Student: The target is an antibiotic biosynthesis monooxygenase from Streptomyces: MTRLTGLRRPDAGITLISRWGTGTPERTRAAADALLEQWSAADAPAILLATHVFTDVDGSGLLIHGQWTSAEEHQAFVRDGRAARVGRIDARVPGIERSGLSRTHPYRGVVLDADGEAGVFAVACHETDGAPGGARAWADARVDALRDGAPTGLLAAHLHLDADDRRVVEISEWADGAEGETPARLAGLPLTRYRFYGSADR

The starting nanobody, numbered sequentially, is: EVQLVESGGGLVQPGGSLTLSCAASGFTISNYILAWYRQAPGKKRELVAYIDDTGEPHYMKSVKGRFTISRDNAKNSVYLQMNSLRAEDTAVYYCAAYDLDSGDRYWGQGTLVTVSS

Backbone model:
Amino acid sequence: MTRLTGLRRPDAGITLISRWGTGTPERTRAAADALLEQWSAADAPAILLATHVFTDVDGSGLLIHGQWTSAEEHQAFVRDGRAARVGRIDARVPGIERSGLSRTHPYRGVVLDADGEAGVFAVACHETDGAPGGARAWADARVDALRDGAPTGLLAAHLHLDADDRRVVEISEWADGAEGETPARLAGLPLTRYRFYGSADR
Amino acid sequence: EVQLVESGGGLVQPGGSLTLSCAASGFTISNYILAWYRQAPGKKRELVAYIDDTGEPHYMKSVKGRFTISRDNAKNSVYLQMNSLRAEDTAVYYCAAYDLDSGDRYWGQGTLVTVSS
Repeated sequence: MTRLTGLRRPDAGITLISRWGTGTPERTRAAADALLEQWSAADAPAILLATHVFTDVDGSGLLIHGQWTSAEEHQAFVRDGRAARVGRIDARVPGIERSGLSRTHPYRGVVLDADGEAGVFAVACHETDGAPGGARAWADARVDALRDGAPTGLLAAHLHLDADDRRVVEISEWADGAEGETPARLAGLPLTRYRFYGSADR
Repeated sequence: EVQLVESGGGLVQPGGSLTLSCAASGFTISNYILAWYRQAPGKKRELVAYIDDTGEPHYMKSVKGRFTISRDNAKNSVYLQMNSLRAEDTAVYYCAAYDLDSGDRYWGQGTLVTVSS
């Protein structure tokens, strides 16, 4: 029942998109709750502007979309404060696997249906060969393709470029219960499907 | 040479309204995220509102429901309609543009809004 707004706020100097693997739906909910408690606390770091948390549909993990004031300030937080906060989460949910962090900036988006109700959020990652401008060129072609003919049920797509111009991360909103249900692959890329869980913002 | 030029600031009574304008030159705004920031005396510059390349507007909590951001790509301009103004809205207001390709930011020089009896 939620549409993603604010994913591209311009006061964010870096957007971190990461996945935490938990293995089970109960552990996924517990990790998402613990994360949101830490990041919405009164003493949460002022440099975290917003976080959006999603749980995958197979119950094995969560996606975290975090908007921070700058890469430099985030690095200082990693050195000085992250371990204590993440340690409190890990005490509650031991054994979280953390892999696949993308350091990104918002790029382009397409809104195909502003009025639809989103029930599924999908993430696709495109890796380039590293040629200069390759990720941007792919993302531009992707936006053009979506504007020319989008799959049934797609409501919006939000593209992010990583800092090294090597990866495009697409977060897309899909109608809940739509015919042609969210596909497992789109444009040759696997889609990981999520439900929105919660957010904390300043 | 890239420029953002704000206009429309001035003195207004509490409860009043103002429209701020920002004209861009040296680049085309269509692929930019456009924003208004403000800086009150003695405070850090803060985001007020932004509008993305799809035309979707966003507002910070302090102004939501009172301010409206809009863009006109044909006029290469962004606007901030400010209604129900309060004394705490007193600030220098800055237009900003964010290059989606590079992440670089361009700033205007600011326009002063004073909300006073």

Tutor: Every structure and outcome here comes from computational prediction rather than measurement.

Student: Binder Ile33 rests against target Pro10, which binder Ala35 and Tyr98 only graze. What would you expect from I33Y, A35W and Y98I together?

Tutor: Expect much weaker binding, probably. No reliable bound arrangement emerges. Two added aromatic rings may crowd the proline, though no single mutation can be blamed.

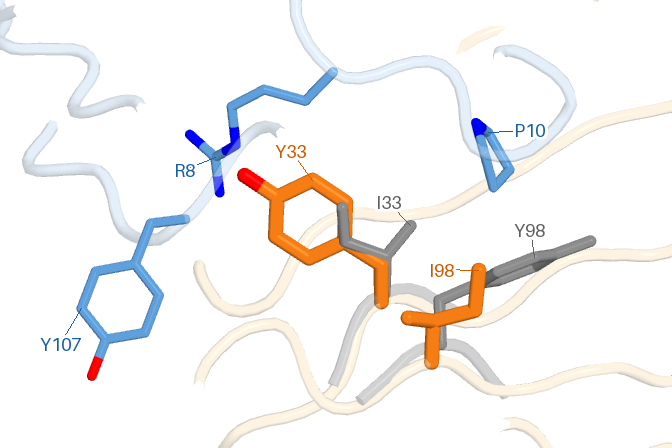
I33Y and Y98I overlaid on the earlier pose, with old side chains gray, new ones orange, and target Arg8, Pro10 and Tyr107 blue. These views use one predicted model apiece and draw its polar contacts as dashes; the description keeps to bonds found in a majority of the models.

Student: Arg105, in the binder's CDR3 loop, hydrogen-bonds to the backbone of target Pro10. How does R105L compare with the start?

Tutor: It is predicted to bind far more weakly, with no dependable placement. Leucine's side chain cannot donate that hydrogen bond, which may explain the loss.

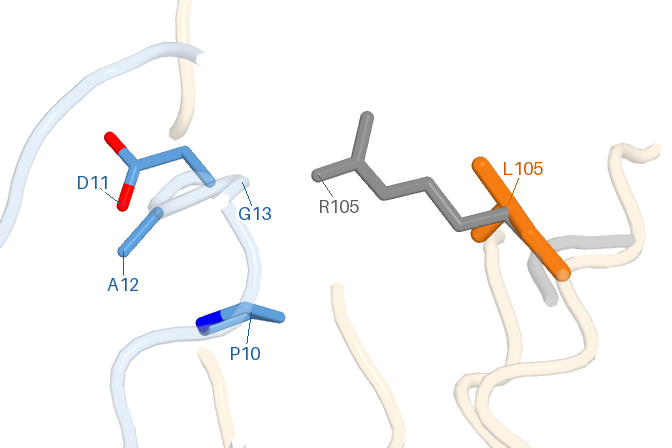
R105L overlaid on the earlier pose, beside target Pro10 and Asp11.

Student: Asp52, in the binder's CDR2, brushes target Arg8. If we introduce D52W, should the binder improve?

Tutor: No, expect a steep decline. The binder's position becomes uncertain. Plausibly a small acid suits the neighboring arginine better than a bulky, neutral ring does.

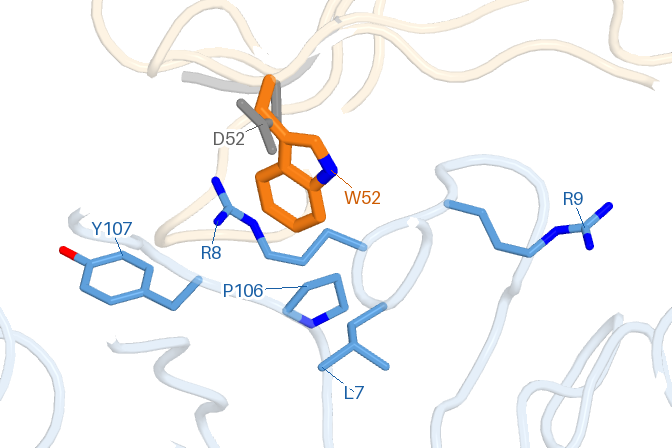
D52W overlaid on the earlier pose, near target Arg8 and Tyr107.

Student: Binder Ile33 touches target Pro10, Tyr50 lies along target Arg8 to Pro10, and His58 meets target Thr5. The latter two also hydrogen-bond to the target backbone. What would you expect from I33V, Y50V and H58Y?

Tutor: Expect much weaker binding, with no convincing complex. Both valines offer less packing surface, and Tyr50's hydroxyl disappears, but the three effects cannot be separated.

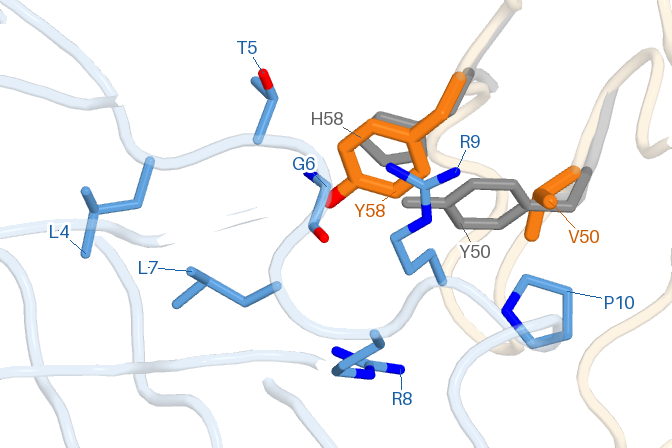
Y50V and H58Y overlaid on the earlier pose, along target Leu4 to Pro10.

Student: Asn31, in the binder's CDR1, just reaches target Arg108. Describe how N31W compares with the start.

Tutor: Its predicted binding is weaker, and its placement is unresolved. Tryptophan may be too large here, though such a faint original contact explains little.

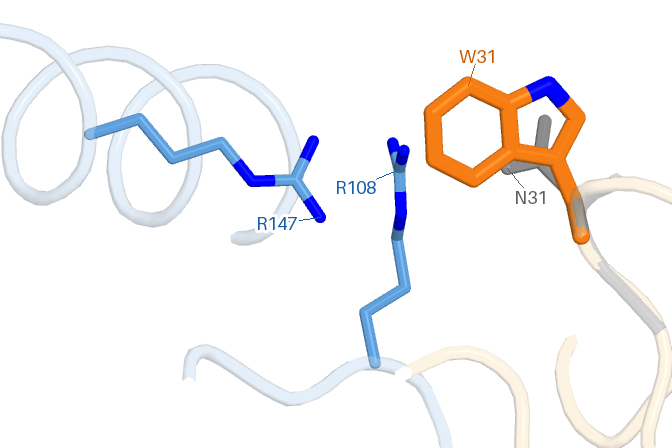
N31W overlaid on the earlier pose, near target Arg108 and Arg147.

Student: Binder Asp101 hydrogen-bonds to target Tyr107 and, through its own backbone, to target Arg136. Should D101L improve things?

Tutor: No, expect a decline, with no trustworthy pose. Leucine probably sacrifices the bond to Tyr107, along with a favorable negative charge near the arginine.

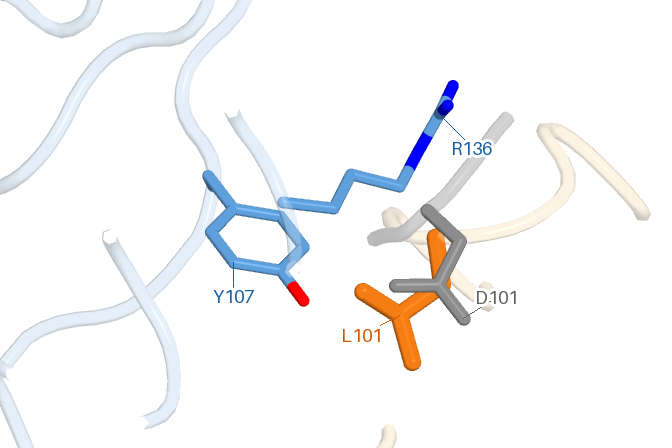
D101L beside target Tyr107 and Arg136.

Student: Binder Tyr98, in CDR3, makes only glancing contact with target Pro10. What would you expect from Y98G?

Tutor: Expect roughly unchanged binding, so the start remains the best design so far. Gly98 has no lasting contact. Binder Met60 gains packing on target Arg9, while Tyr50 loses its packing on target Arg8 and its bond to Arg9, and binder Leu100 leaves target Tyr107. The ring at 98 apparently contributes little overall.

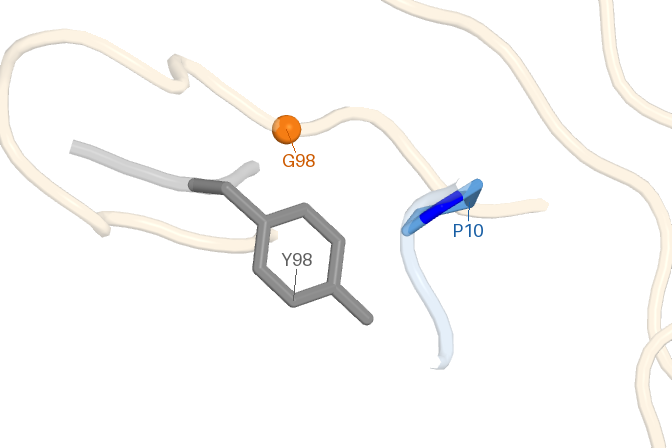
Y98G beside target Pro10.

Student: Binder Ser30 has no regular partner, and Tyr98 skims target Pro10. How does a variant with S30R and Y98R compare?

Tutor: It is predicted to bind more tightly and becomes the best design so far. Arg98 hydrogen-bonds to the backbone of target Pro10 and Ala12, while Arg30 finds no steady partner. Arginine can reach several carbonyls in a loop, making Arg98 the likelier contributor, although this pair doesn't isolate it.

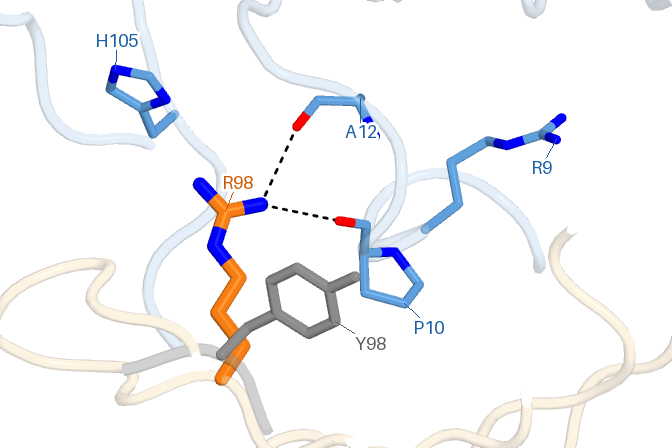
Y98R near target Pro10 and Ala12.

Student: Binder Arg98 and Arg105 now both bond to the target backbone at Pro10, while Asp104 has no consistent contact. Should R98D, D104T and R105L help?

Tutor: No, expect a large decline, without a settled complex. Removing both arginines probably deprives that loop of hydrogen-bond donors, and R105L was already damaging alone.

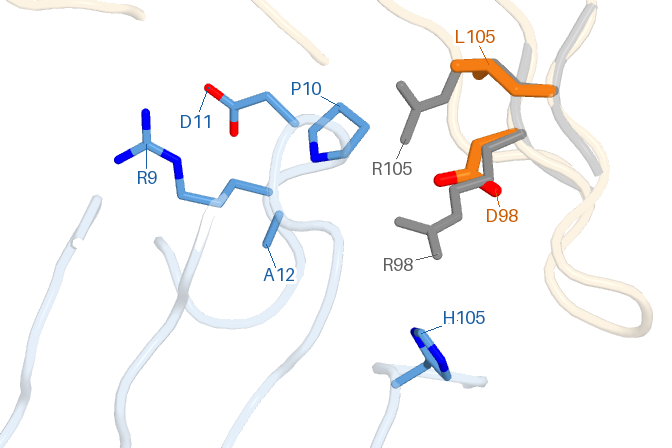
R98D and R105L overlaid on the earlier pose, near target Pro10 to Ala12.

Student: Binder Glu56 leans on target Val111, Arg98 bonds to target Pro10 and Ala12, and Asp101 engages target Tyr107 and Arg136. What would you expect from E56S, R98D and D101Y?

Tutor: Expect far weaker binding, likely. New contacts cannot be assigned reliably. Disrupting two polar attachments in CDR3 could explain it, leaving the effect of E56S unknown.

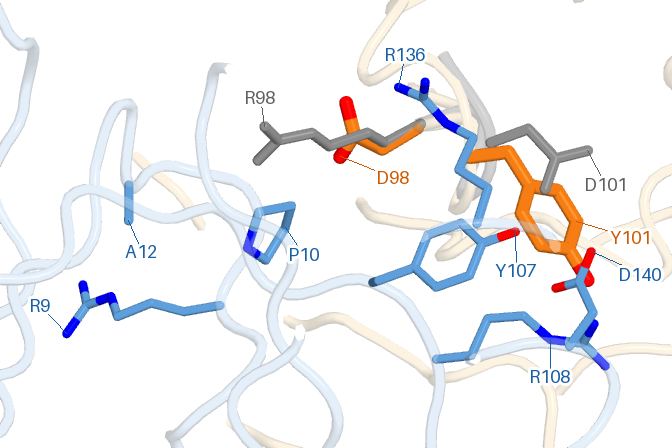
D101Y and R98D overlaid on the earlier pose, near target Pro10, Tyr107 and Arg136.

Student: Binder Arg30 lacks a stable contact, Glu56 touches target Val111, and His58 sits against target Thr5. Describe the variant with R30S, E56S and H58G.

Tutor: Its modelled binding is tighter, so all three carry forward alongside Arg98. Ser56 grazes target Leu4 and Thr5, while Ser30 and Gly58 hold nothing steadily. Binder Met60 gains packing on target Arg9, and Tyr50 loses its bond to that residue's backbone. These contacts don't explain the gain.

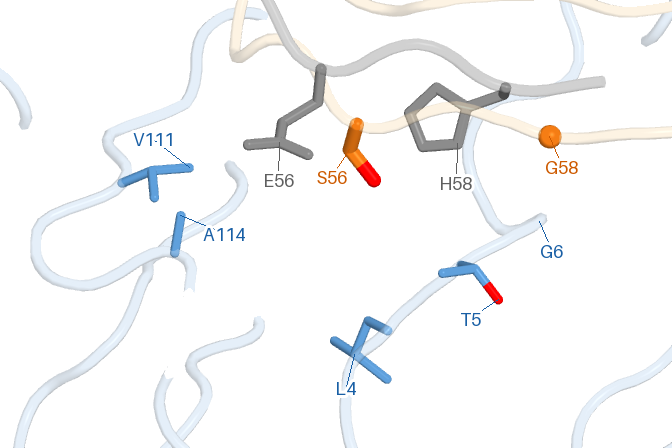
E56S and H58G near target Leu4, Thr5 and Val111.

Student: Binder Asp53 forms a salt bridge with target Arg8, Thr54 lies against target strand residues Gly109 and Val111, and Arg98 holds the target's Pro10 loop. Should D53Q, T54S and R98N improve the binder?

Tutor: No, expect a sharp decline, with no clear bound pose. Glutamine lacks the charge, serine lacks a methyl group, and asparagine lacks arginine's reach. Any of these might matter.

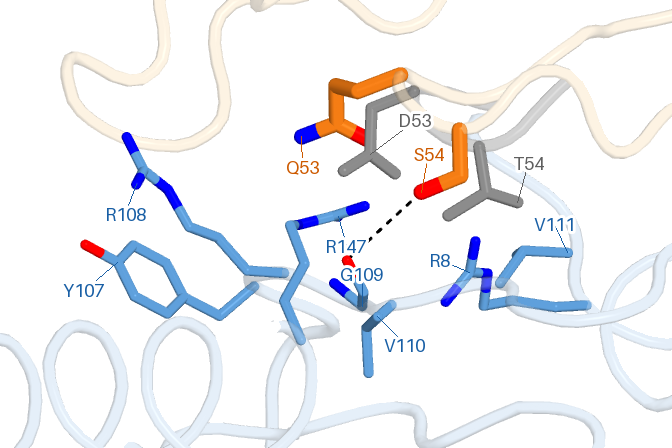
T54S and D53Q near target Arg8, Gly109 and Val111.

Student: Binder Ile33 and Arg98 both press on target Pro10, and Arg98 makes its two backbone bonds. What would you expect from I33L and R98K?

Tutor: Expect much weaker binding. Leu33 contacts target Arg8 and Pro10, but Lys98 has no persistent partner, and binder Leu100 loses target Tyr107. Positive charge alone may not replace arginine's flat, branched donor group, though Leu33 could share the blame.

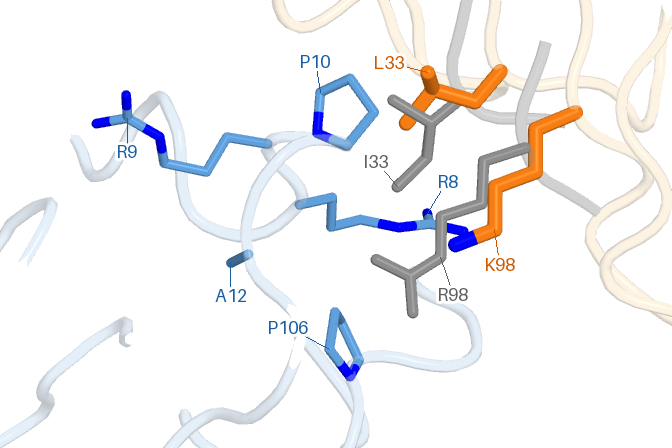
I33L and R98K near target Arg8, Pro10 and Ala12.

Student: Binder Leu100 nestles against target Tyr107. How does L100E compare with the best design so far?

Tutor: It is predicted to bind about equally well and is not kept. Glu100 instead forms a salt bridge with target Arg8 and a hydrogen bond to the backbone of target Arg108. These may merely offset the lost packing and the cost of pulling water away from a charge.

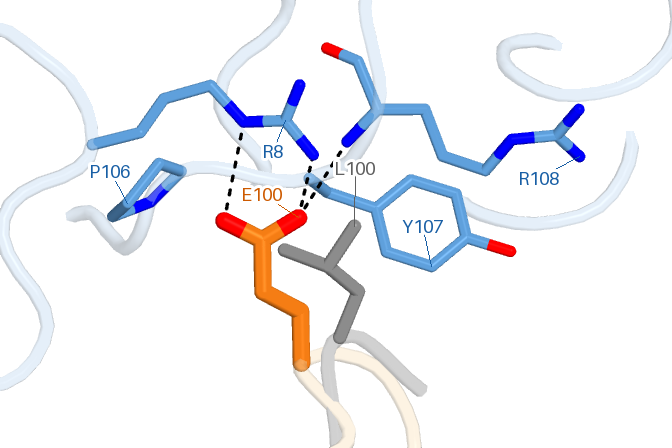
L100E near target Arg8, Tyr107 and Arg108.

Student: Binder Tyr50 covers target Arg8 to Pro10 and bonds to the Gly6 backbone, while binder Arg98 and Arg105 bond to Pro10's backbone. Should Y50R, R98S and R105K help?

Tutor: No, expect a severe decline, with no credible placement. Arg50 would bring positive charge beside two target arginines, and Ser98 is probably too short to bridge the loop. Their individual costs are unknown.

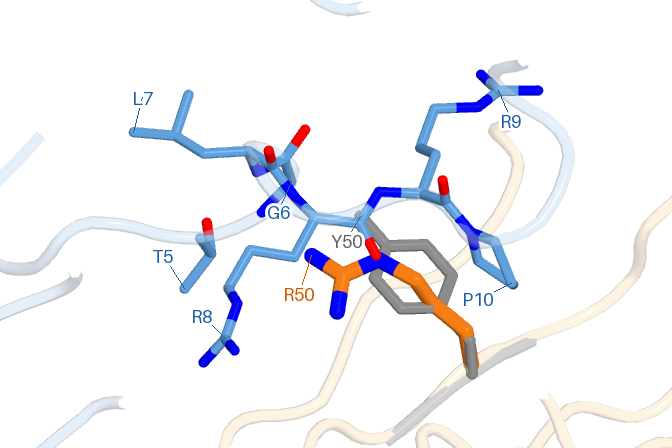
Y50R overlaid on the earlier pose, along target Thr5 to Pro10.

Student: Binder Gly58 makes no sustained contact. What would you expect from G58H?

Tutor: Expect stronger binding, probably, and this becomes the best design so far. His58 packs against target Thr5 and Gly6, hydrogen-bonding to Thr5 and to the Gly6 backbone. Binder Tyr50 also gains a bond to the Thr5 backbone. Histidine offers both a flat surface and polar nitrogens, which suggests that the earlier variant containing H58G improved despite that mutation.

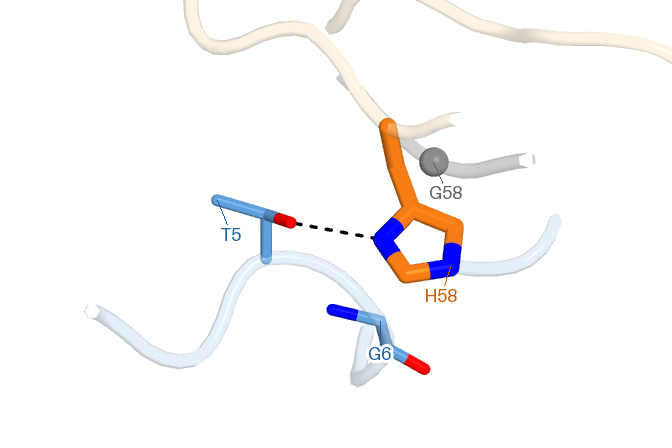
G58H beside target Thr5 and Gly6.

Student: Binder Asp52 now lies against target Arg8 and forms a salt bridge with it. Describe how D52L compares.

Tutor: Its computed binding is far weaker. Leu52 still touches Arg8, but the salt bridge is gone. Binder Tyr50 and His58 also lose their bonds to target Thr5, and Asp53 loses its bond to the target's Gly109 backbone. Together with D52W, this suggests that the position needs negative charge more than bulk.

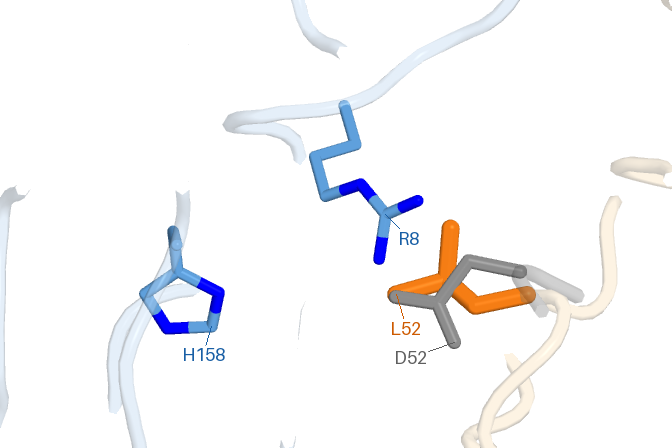
D52L near target Arg8 and His158.

Student: Binder Arg98 holds target Pro10 and Ala12, Asp101 bonds to target Tyr107 and pairs with Arg136, and Arg105 rests on target Asp11. Should R98D, D101G and R105K improve the binder?

Tutor: No, expect a large decline. Asp98 scarcely reaches Pro10, and Gly101 only brushes Arg136. Lys105 bonds to the Pro10 backbone, but that apparently cannot make up for the lost polar contacts.

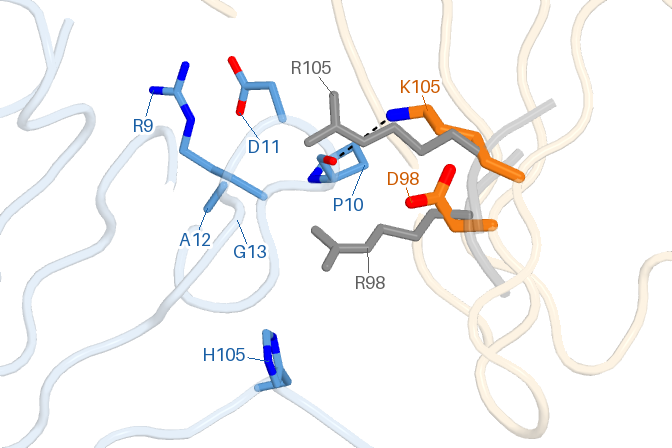
R98D and R105K near target Pro10, Asp11 and Ala12.

Student: Which design ranks highest overall?

Tutor: The one carrying E56S and Y98R, with Ser30 and His58 restored. It is predicted to bind far better than the start, with a confidently modelled interface: EVQLVESGGGLVQPGGSLTLSCAASGFTISNYILAWYRQAPGKKRELVAYIDDTGSPHYMKSVKGRFTISRDNAKNSVYLQMNSLRAEDTAVYYCAARDLDSGDRYWGQGTLVTVSS

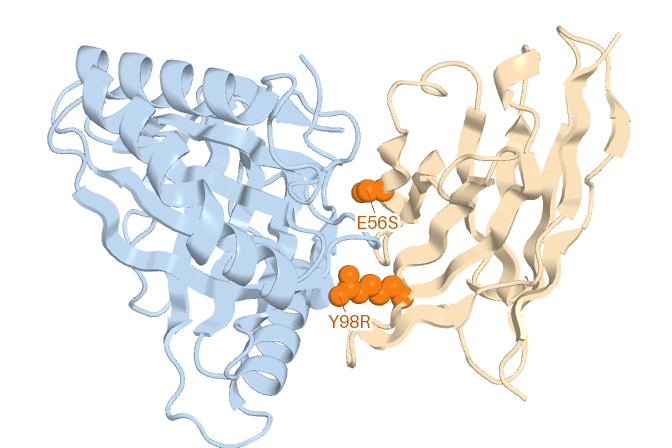
The whole final complex, with the target pale blue, the binder pale orange, and the E56S and Y98R side chains as orange spheres.

Student: What does this target want from a binder?

Tutor: The predictions favor a binder that wraps the target loop from Thr5 to Ala12. Binder Ile33, Leu47 and Tyr50 pack around target Pro10, while binder Tyr37 and Arg105 meet target Asp11. The loop's backbone appears to reward hydrogen-bonding side chains with the right reach: tyrosine at binder position 50, histidine at 58 and arginine at 98.

They also favor acids facing target arginines, with binder Asp52 and Asp53 at Arg8 and binder Asp101 at Arg136. Binder Lys61 adds a salt bridge to target Asp201, and Thr54 covers the target strand from Gly109 to Val111. Binder position 100 accepts either leucine or glutamate.

The predictions argue against hydrophobic replacements at binder positions 52, 101 and 105, and against tryptophan at 31. Every variant replacing Arg98 also fares much worse, even with lysine, although each carries other mutations too.